# Mutating a nanobody against a Novosphingobium VapC toxin

The target is a type II toxin-antitoxin system VapC family toxin from Novosphingobium.

Target sequence: MAILIDSSVWIDHFRSPIDAIAGQILAGDVRMHRFVIGELALGSLPDRARFLRFLHALPSIPPSDHEALLAFIGEAALDNKGVGFVDAHLLKACADHGLMLWTHDRRLAEQAERLGLLHTA

Starting nanobody (both chains are numbered sequentially): QVQLQESGGGLVQAGGSLRLSCAVSGIPFNDYVMYWYRQAPGKQRELVAIIVTDRYRLYADSAKGRFTISRDNTKNTVYLQMDNLKPEDTAVYYCNARNEVDSYWGQGTQVTVSS

The predicted pose of the binder on its target:
Amino acid sequence: MAILIDSSVWIDHFRSPIDAIAGQILAGDVRMHRFVIGELALGSLPDRARFLRFLHALPSIPPSDHEALLAFIGEAALDNKGVGFVDAHLLKACADHGLMLWTHDRRLAEQAERLGLLHTA
Amino acid sequence: QVQLQESGGGLVQAGGSLRLSCAVSGIPFNDYVMYWYRQAPGKQRELVAIIVTDRYRLYADSAKGRFTISRDNTKNTVYLQMDNLKPEDTAVYYCNARNEVDSYWGQGTQVTVSS
């Protein structure tokens, strides 16, 4: 099963390497999202240029159309759940592309689980 | 002209060691993430190791603890140190250089591990 990894997991991995992520990358099971790259680019990245190139080389899911995202937010009842705009994009990407979401953010994990989209490590 | 040239393969006894090298020319080496793949006869090419930075290196489960990827940016060369070799490591080993747009492959070097 392919997985989409959010910024919180990437950040934790960079601080303390997570063996399961290495295995998923080597198996070709990781999908990237350009908004996750955007969030990571706002933070501190070791060897910034080469890390960004690595992230861009992972198989990527394109962002959803804005109006389709707004419809998804309503249909999935994501309002007032403590999840952000990028989080909503990641949830919709998982639903649309048959992916599971890996996140360390508690509120996002709660919504992913409710929607049947949560990756359990 | 882009060239990736692997070397260091050969025949080695089980338990032995080999060091593969991949010399890269024709691209700005520092801008590329370096990969090692291998392909055994009759099998699909599989990813063995990735070096993103000196501090971020990834290994397939089959390679962990036995193989070490490294790079020397002054020599435009990536290495794969292979220790405690096993017959199932027998394959053609390929280096690969990628950025977000381009992917370049070497011609491969044969590694044969006898029991």
């Amino acid at each position: 099963m392919a997985i989409l990894i959010d910024s919180s997991v990437w950040i934790d991995h960079f601080r303390s390497p997570i063996d399961a992520i290495a295995g998923q990358i080597l198996a070709g099971d990781v999908r990237m999202h350009r908004f996750v790259i955007g969030e990571l680019a706002l933070g501190s990245l070791p060897d910034r240029a080469r890390f960004l190139r690595f992230l861009h080389a992972l198989p990527s899911i394109p962002p959803s159309d804005h109006e389709a995202l707004l419809a998804f937010i309503g249909e999935a009842a994501l309002d007032n759940k403590g999840v952000g705009f990028v989080d909503a994009h990641l949830l919709k990407a998982c639903a649309d592309h048959g992916l599971m979401l890996w996140t360390h953010d508690r509120r996002l994990a709660e919504q992913a689980e409710r929607l049947g989209l949560l990756h359990t490590a | 002209q882009v060239q990736l040239q692997e070397s260091g393969g050969g025949l080695v006894q089980a338990g032995g060691s080999l060091r593969l090298s991949c010399a890269v020319s024709g691209i700005p080496f520092n801008d590329y993430v370096m990969y090692w793949y291998r392909q055994a006869p009759g099998k699909q090419r599989e990813l063995v190791a990735i070096i993103v930075t000196d501090r971020y290196r990834l290994y397939a489960d089959s390679a962990k603890g036995r193989f070490t990827i490294s790079r020397d940016n002054t020599k435009n060369t990536v290495y794969l140190q292979m220790d405690n070799l096993k017959p199932e490591d027998t394959a053609v080993y390929y280096c690969n250089a990628r950025n977000e747009v381009d992917s370049y492959w070497g011609q491969g070097t044969q590694v044969t591990v006898s029991s």

Every structure and effect described here is computed by modelling, not measured.

## CDR2

The binder is altered by p.Thr53Val, and its predicted grip on the target loosens sharply. This CDR2 threonine rests against target Asp47 and Phe51, whereas the mutant has no reliable placement. Valine is similar in shape, so the hydroxyl may matter beside the charged aspartate. The starting design remains the current lead.

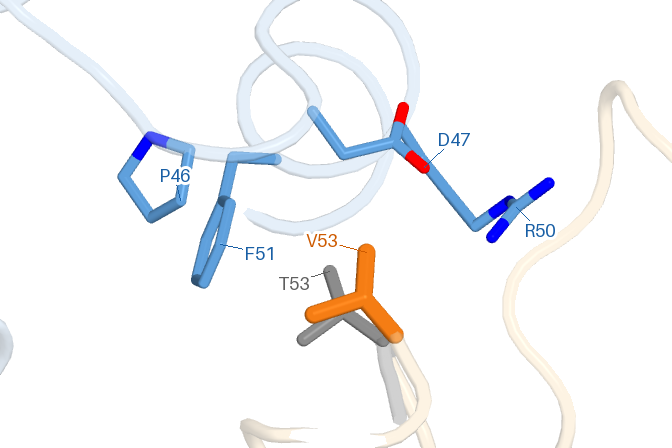
Binder p.Thr53Val near target Asp47 and Phe51, with the old side chain gray, the new one orange and target residues blue. The close-ups each come from a single predicted structure, whose polar contacts are dashed; the description keeps to bonds found in a majority of the models.

The p.Tyr56Gln mutant is predicted to bind far more weakly than the current lead. Binder Tyr56 hydrogen-bonds to target His13 and lies against His13, Phe51 and Phe54. With glutamine the docking becomes uncertain, plausibly because a flexible amide cannot replace a ring in this aromatic cluster.

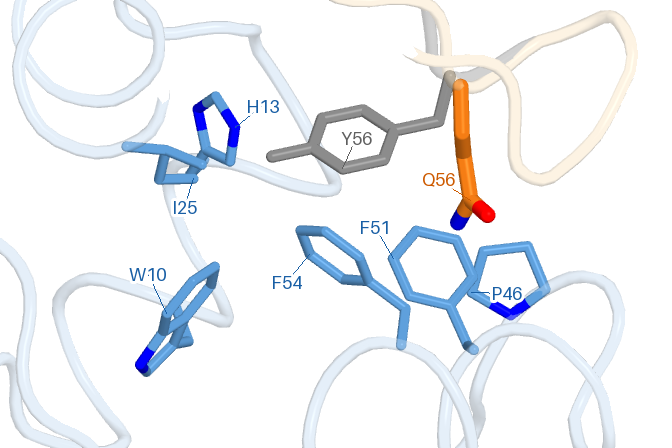
Binder p.Tyr56Gln, overlaid on the earlier pose, near target His13, Phe51 and Phe54.

Introducing p.Ile50Arg greatly destabilizes the modelled complex. Binder Ile50 touches target Leu26 and Phe54, and the mutant finds no convincing pose. Burying a charge against these hydrophobic residues is probably costly.

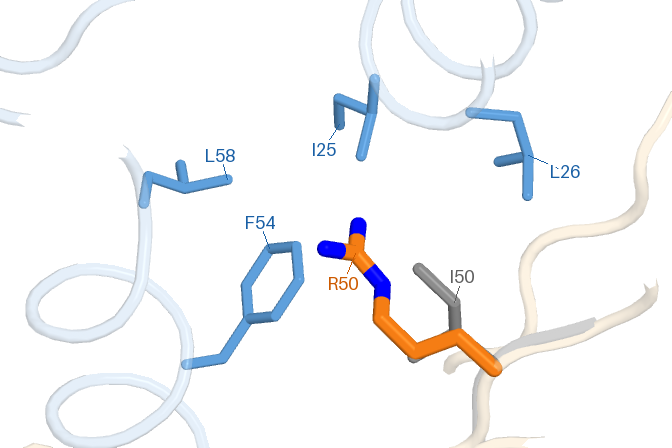
Binder p.Ile50Arg, overlaid on the earlier pose, near target Ile25, Leu26 and Phe54.

My read on p.Ile50Gly is a probable large loss in predicted affinity. Again the binder cannot be placed reliably. Glycine has no side chain to meet target Leu26 and Phe54 and likely leaves a cavity, so Ile50 stays.

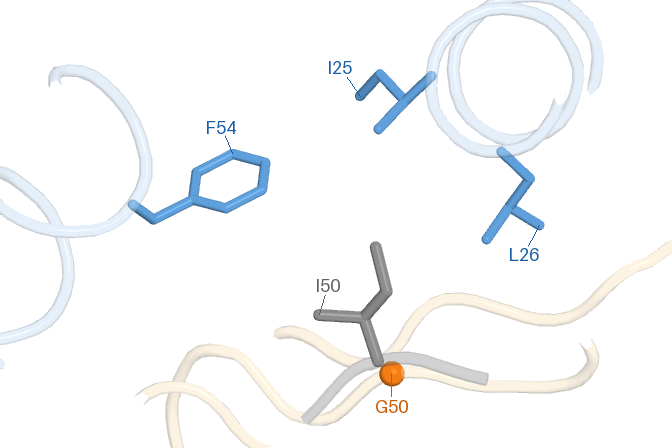
Binder p.Ile50Gly near target Ile25, Leu26 and Phe54.

## Aromatic side chains in CDR1 and CDR2

Modelled with the target, the p.Tyr32Trp mutant appears to be a stronger binder. The CDR1 tyrosine only grazes target Arg50, while tryptophan lies against target Arg53. Binder Asp31 gives up its packing and salt bridge with that arginine, but a broad indole may be the more useful partner for its long, flat-tipped side chain. This mutant becomes the current lead.

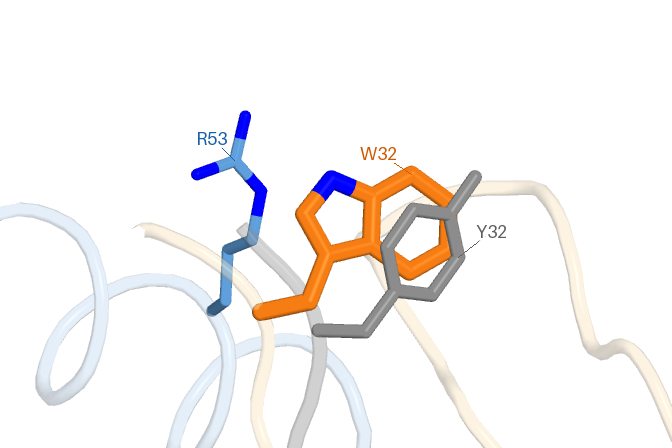
Binder p.Tyr32Trp beside target Arg53.

In short, p.Leu58Phe is predicted to make binding much worse. Binder Leu58, in CDR2, nestles against target Ile25 and Leu26, and the mutant has no dependable pose. The rigid ring may be too bulky for this part of the helix.

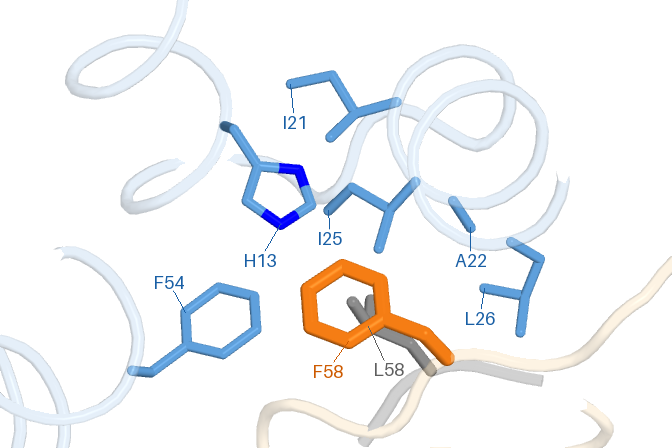
Binder p.Leu58Phe near target Ala22, Ile25 and Leu26.

With p.Tyr56His, the binder's computed hold on the target slackens greatly. In the current lead, Tyr56 hydrogen-bonds to target His13 and also contacts Phe14, Phe51 and Phe54. Histidine, like glutamine, leaves the docking uncertain, which suggests that the site needs tyrosine's reach and hydrophobic surface.

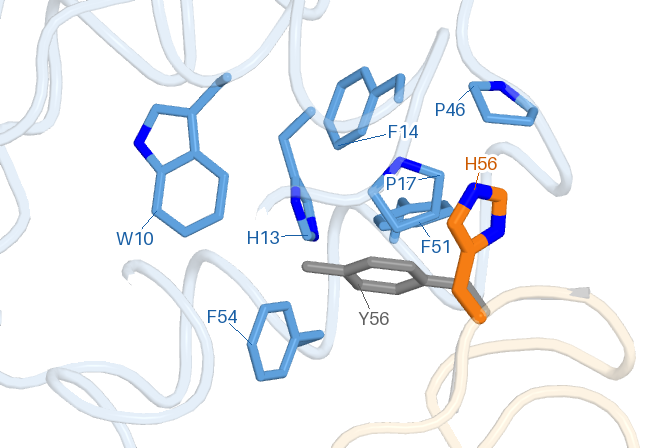
Binder p.Tyr56His near target His13, Phe14, Phe51 and Phe54.

## CDR1 and CDR3 around target Arg53

For p.Glu100Asp, predicted binding is on par with the current lead. The shorter CDR3 acid still touches target His56 but loses its salt bridge to target Arg53, while binder Leu58 gains contact with target Ala22. That bridge seems dispensable, but with no gain overall, Glu100 stays.

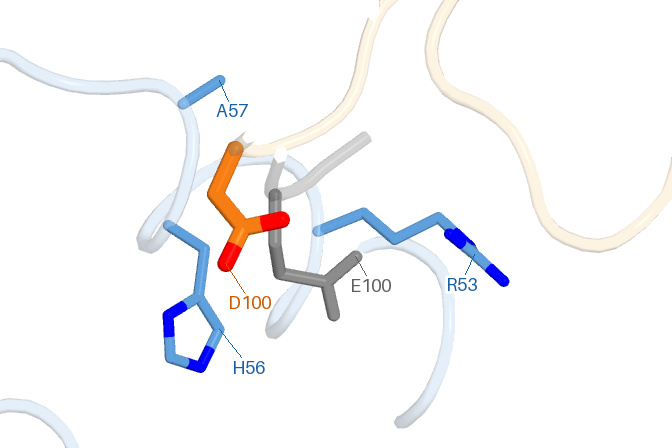
Binder p.Glu100Asp near target Arg53 and His56.

The p.Tyr35Asp mutation strongly destabilizes the predicted complex. Binder Tyr35, at the end of CDR1, only brushes target Phe54 and Ala57. Aspartate makes no lasting contact, although binder Asp31 regains packing against target Arg53. These changes hardly explain so large a loss; the ring may support the binder's own loops, or a charge may be unwelcome beside the hydrophobic patch.

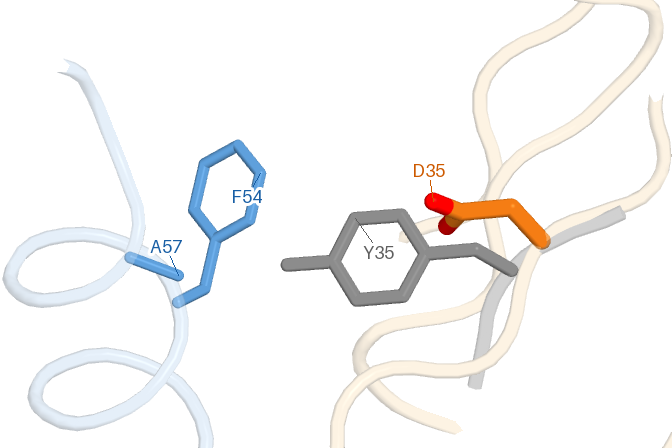
Binder p.Tyr35Asp near target Phe54 and Ala57.

I read p.Asp31Glu as a probable loss in computed affinity. Both acids at this CDR1 position touch target Ala49 and make a backbone hydrogen bond with target Arg53. Glutamate adds a salt bridge to Arg53 as binder Glu100 loses its own, and binder Leu58 picks up target Ala22. The acids may compete for the arginine, though this exchange does not clearly account for the decline.

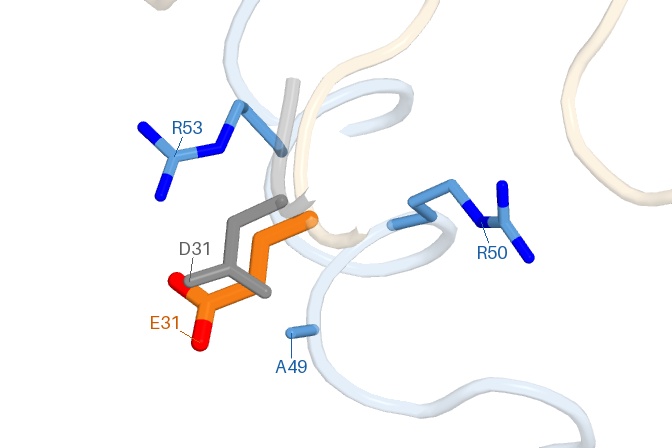
Binder p.Asp31Glu near target Ala49, Arg50 and Arg53.

In the modelled complex, p.Arg98Lys seems to give a stronger binder. The CDR3 arginine skims target Arg53 and Ala57, whereas lysine settles against Ala57. The gain comes even though binder Glu100 loses its salt bridge to Arg53. The slimmer side chain perhaps fits better and eases crowding between positive charges. This mutant, which retains Trp32, becomes the current lead.

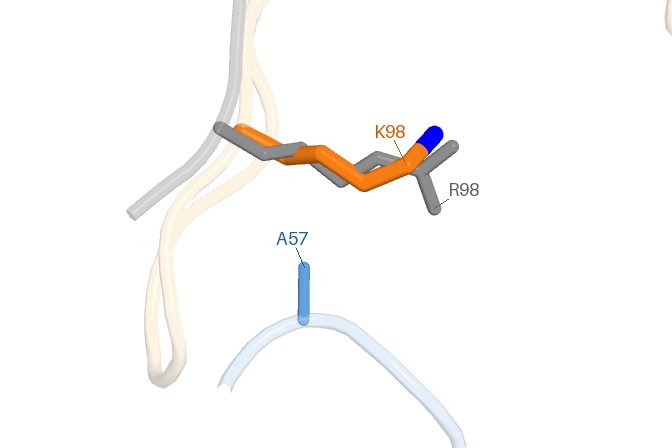
Binder p.Arg98Lys beside target Ala57.

The brief verdict on p.Asp31Val is that predicted binding likely does not change. Valine keeps the backbone hydrogen bond with target Arg53 and adds contact with target Ala49. Meanwhile, binder Val52 loses its backbone hydrogen bond with target Arg50, and binder Tyr56 loses touch with target Phe14. These shifts may cancel, and the mutation is not kept.

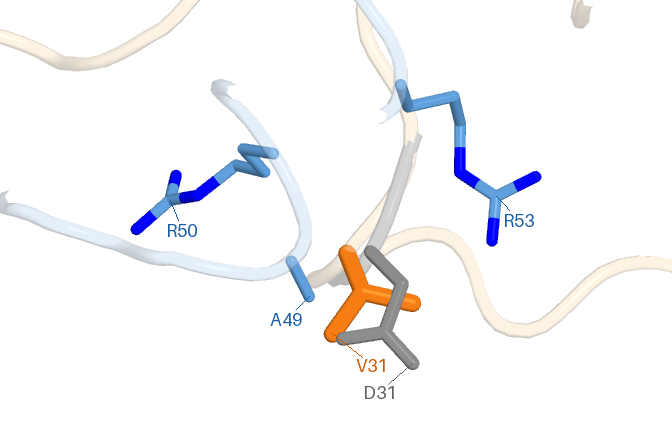
Binder p.Asp31Val near target Ala49, Arg50 and Arg53.

Changing the binder by p.Asp31Gln leaves its predicted grip about as it was. The backbone hydrogen bond with target Arg53 persists, as it does with every side chain tried here. Position 31 apparently needs no negative charge, but glutamine offers no advantage, so Asp31 stays.

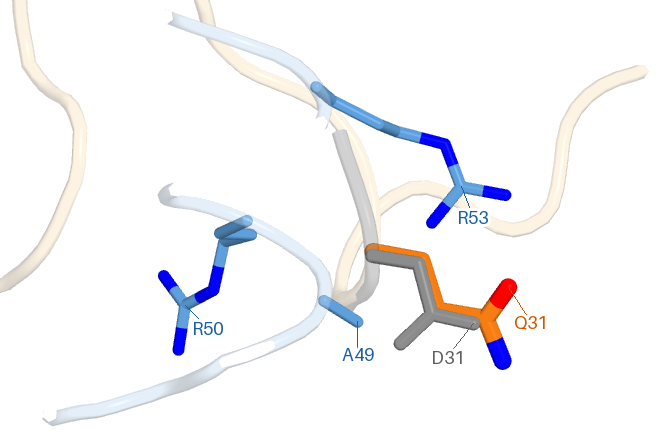
Binder p.Asp31Gln near target Ala49, Arg50 and Arg53.

## CDR2 and CDR3 against the target's helices

The p.Leu58Ile mutant has weaker predicted binding than the current lead. Leucine reaches target Ala22, Ile25 and Leu26, but isoleucine misses Ile25, and binder Ile50 loses contact with target Phe54. The two side chains are the same size, so the position of the branch probably makes the difference.

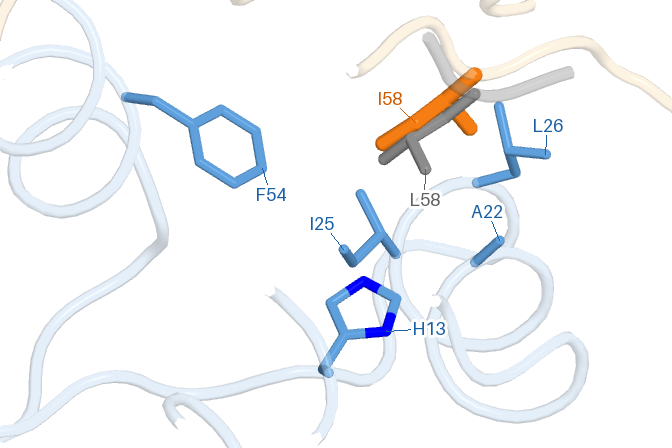
Binder p.Leu58Ile near target Ala22, Ile25, Leu26 and Phe54.

Making p.Asn99Asp stabilizes the modelled complex. The CDR3 asparagine already lies against target Arg53, and aspartate keeps that contact while adding a salt bridge. Binder Glu100 also gains a hydrogen bond to target His56. The benefit plausibly comes from putting a charge where the shape already fits. This mutant, carrying Trp32 and Lys98, becomes the current lead.

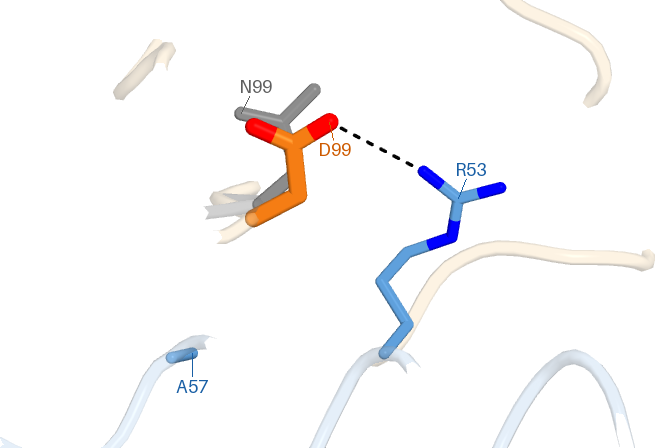
Binder p.Asn99Asp near target Arg53 and Ala57.

For p.Ile50Phe, my reading is a probable steep drop in predicted affinity. The ring keeps isoleucine's contacts with target Leu26 and Phe54 and adds Ile25. However, binder Val33 parts from target Arg50, binder Ala60 parts from target Leu26, and binder Lys64 loses its salt bridge to target Asp19. The extra bulk may wedge the surfaces apart.

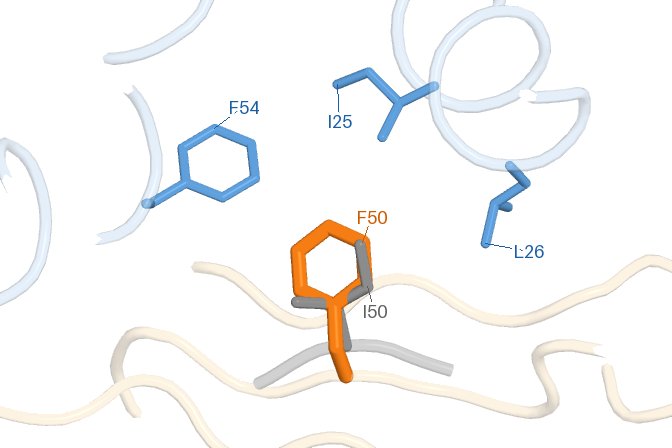
Binder p.Ile50Phe near target Ile25, Leu26 and Phe54.

Modelled on the target, the p.Leu58Val mutant looks like a weaker binder. Valine retains leucine's contacts with target Ala22 and Leu26 but, like isoleucine, misses Ile25. Binder Ile50 also loses touch with target Leu26. Branching next to the backbone seems to cost reach here, and Leu58 stays.

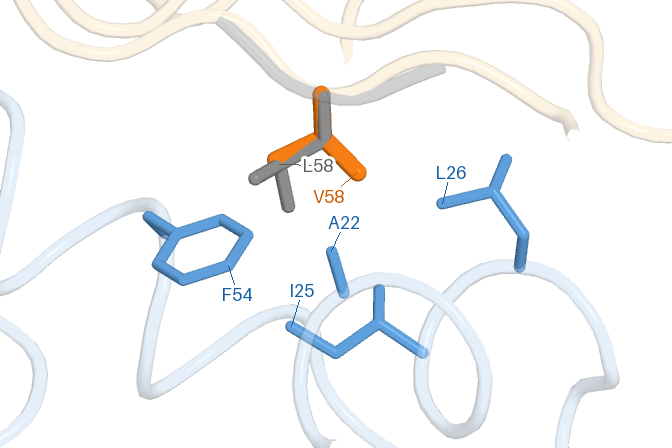
Binder p.Leu58Val near target Ala22, Ile25 and Leu26.

## The whole interface

The best design overall combines p.Tyr32Trp, p.Arg98Lys and p.Asn99Asp. It has a confidently modelled interface and is predicted to bind far better than the starting nanobody.

Final sequence: QVQLQESGGGLVQAGGSLRLSCAVSGIPFNDWVMYWYRQAPGKQRELVAIIVTDRYRLYADSAKGRFTISRDNTKNTVYLQMDNLKPEDTAVYYCNAKDEVDSYWGQGTQVTVSS

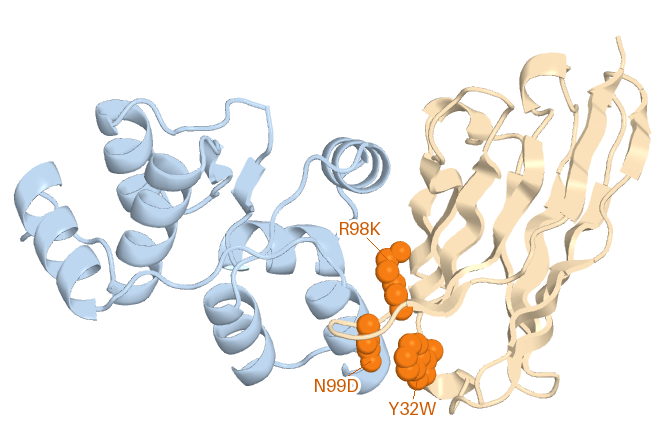
The final complex, with the target pale blue, the binder pale orange and the side chains of Trp32, Lys98 and Asp99 as orange spheres.

The predictions favor a closely fitted CDR2 on the target's largely hydrophobic helical surface. Binder position 50 wants a medium aliphatic side chain, isoleucine, against target Leu26 and Phe54, and position 58 wants leucine's reach to target Ile25. Binder Tyr56 supplies a large ring and a hydrogen bond in the cluster of target His13, Phe14, Phe51 and Phe54, while binder Thr53 offers a small polar side chain beside target Asp47.

Around target Arg53, the predictions favor a broad aromatic at binder position 32 and a short acid at 99, with lysine at 98 against target Ala57. Binder position 100 accepts either acid beside target His56, and position 31 tolerates valine or glutamine.

On the binder, the models argue against arginine, glycine or phenylalanine at 50, valine at 53, smaller polar residues at 56, phenylalanine or β-branched residues at 58, and aspartate in place of Tyr35. They also disfavor glutamate at 31, where a new salt bridge comes with weaker predicted binding, so an added contact is best judged alongside what it displaces.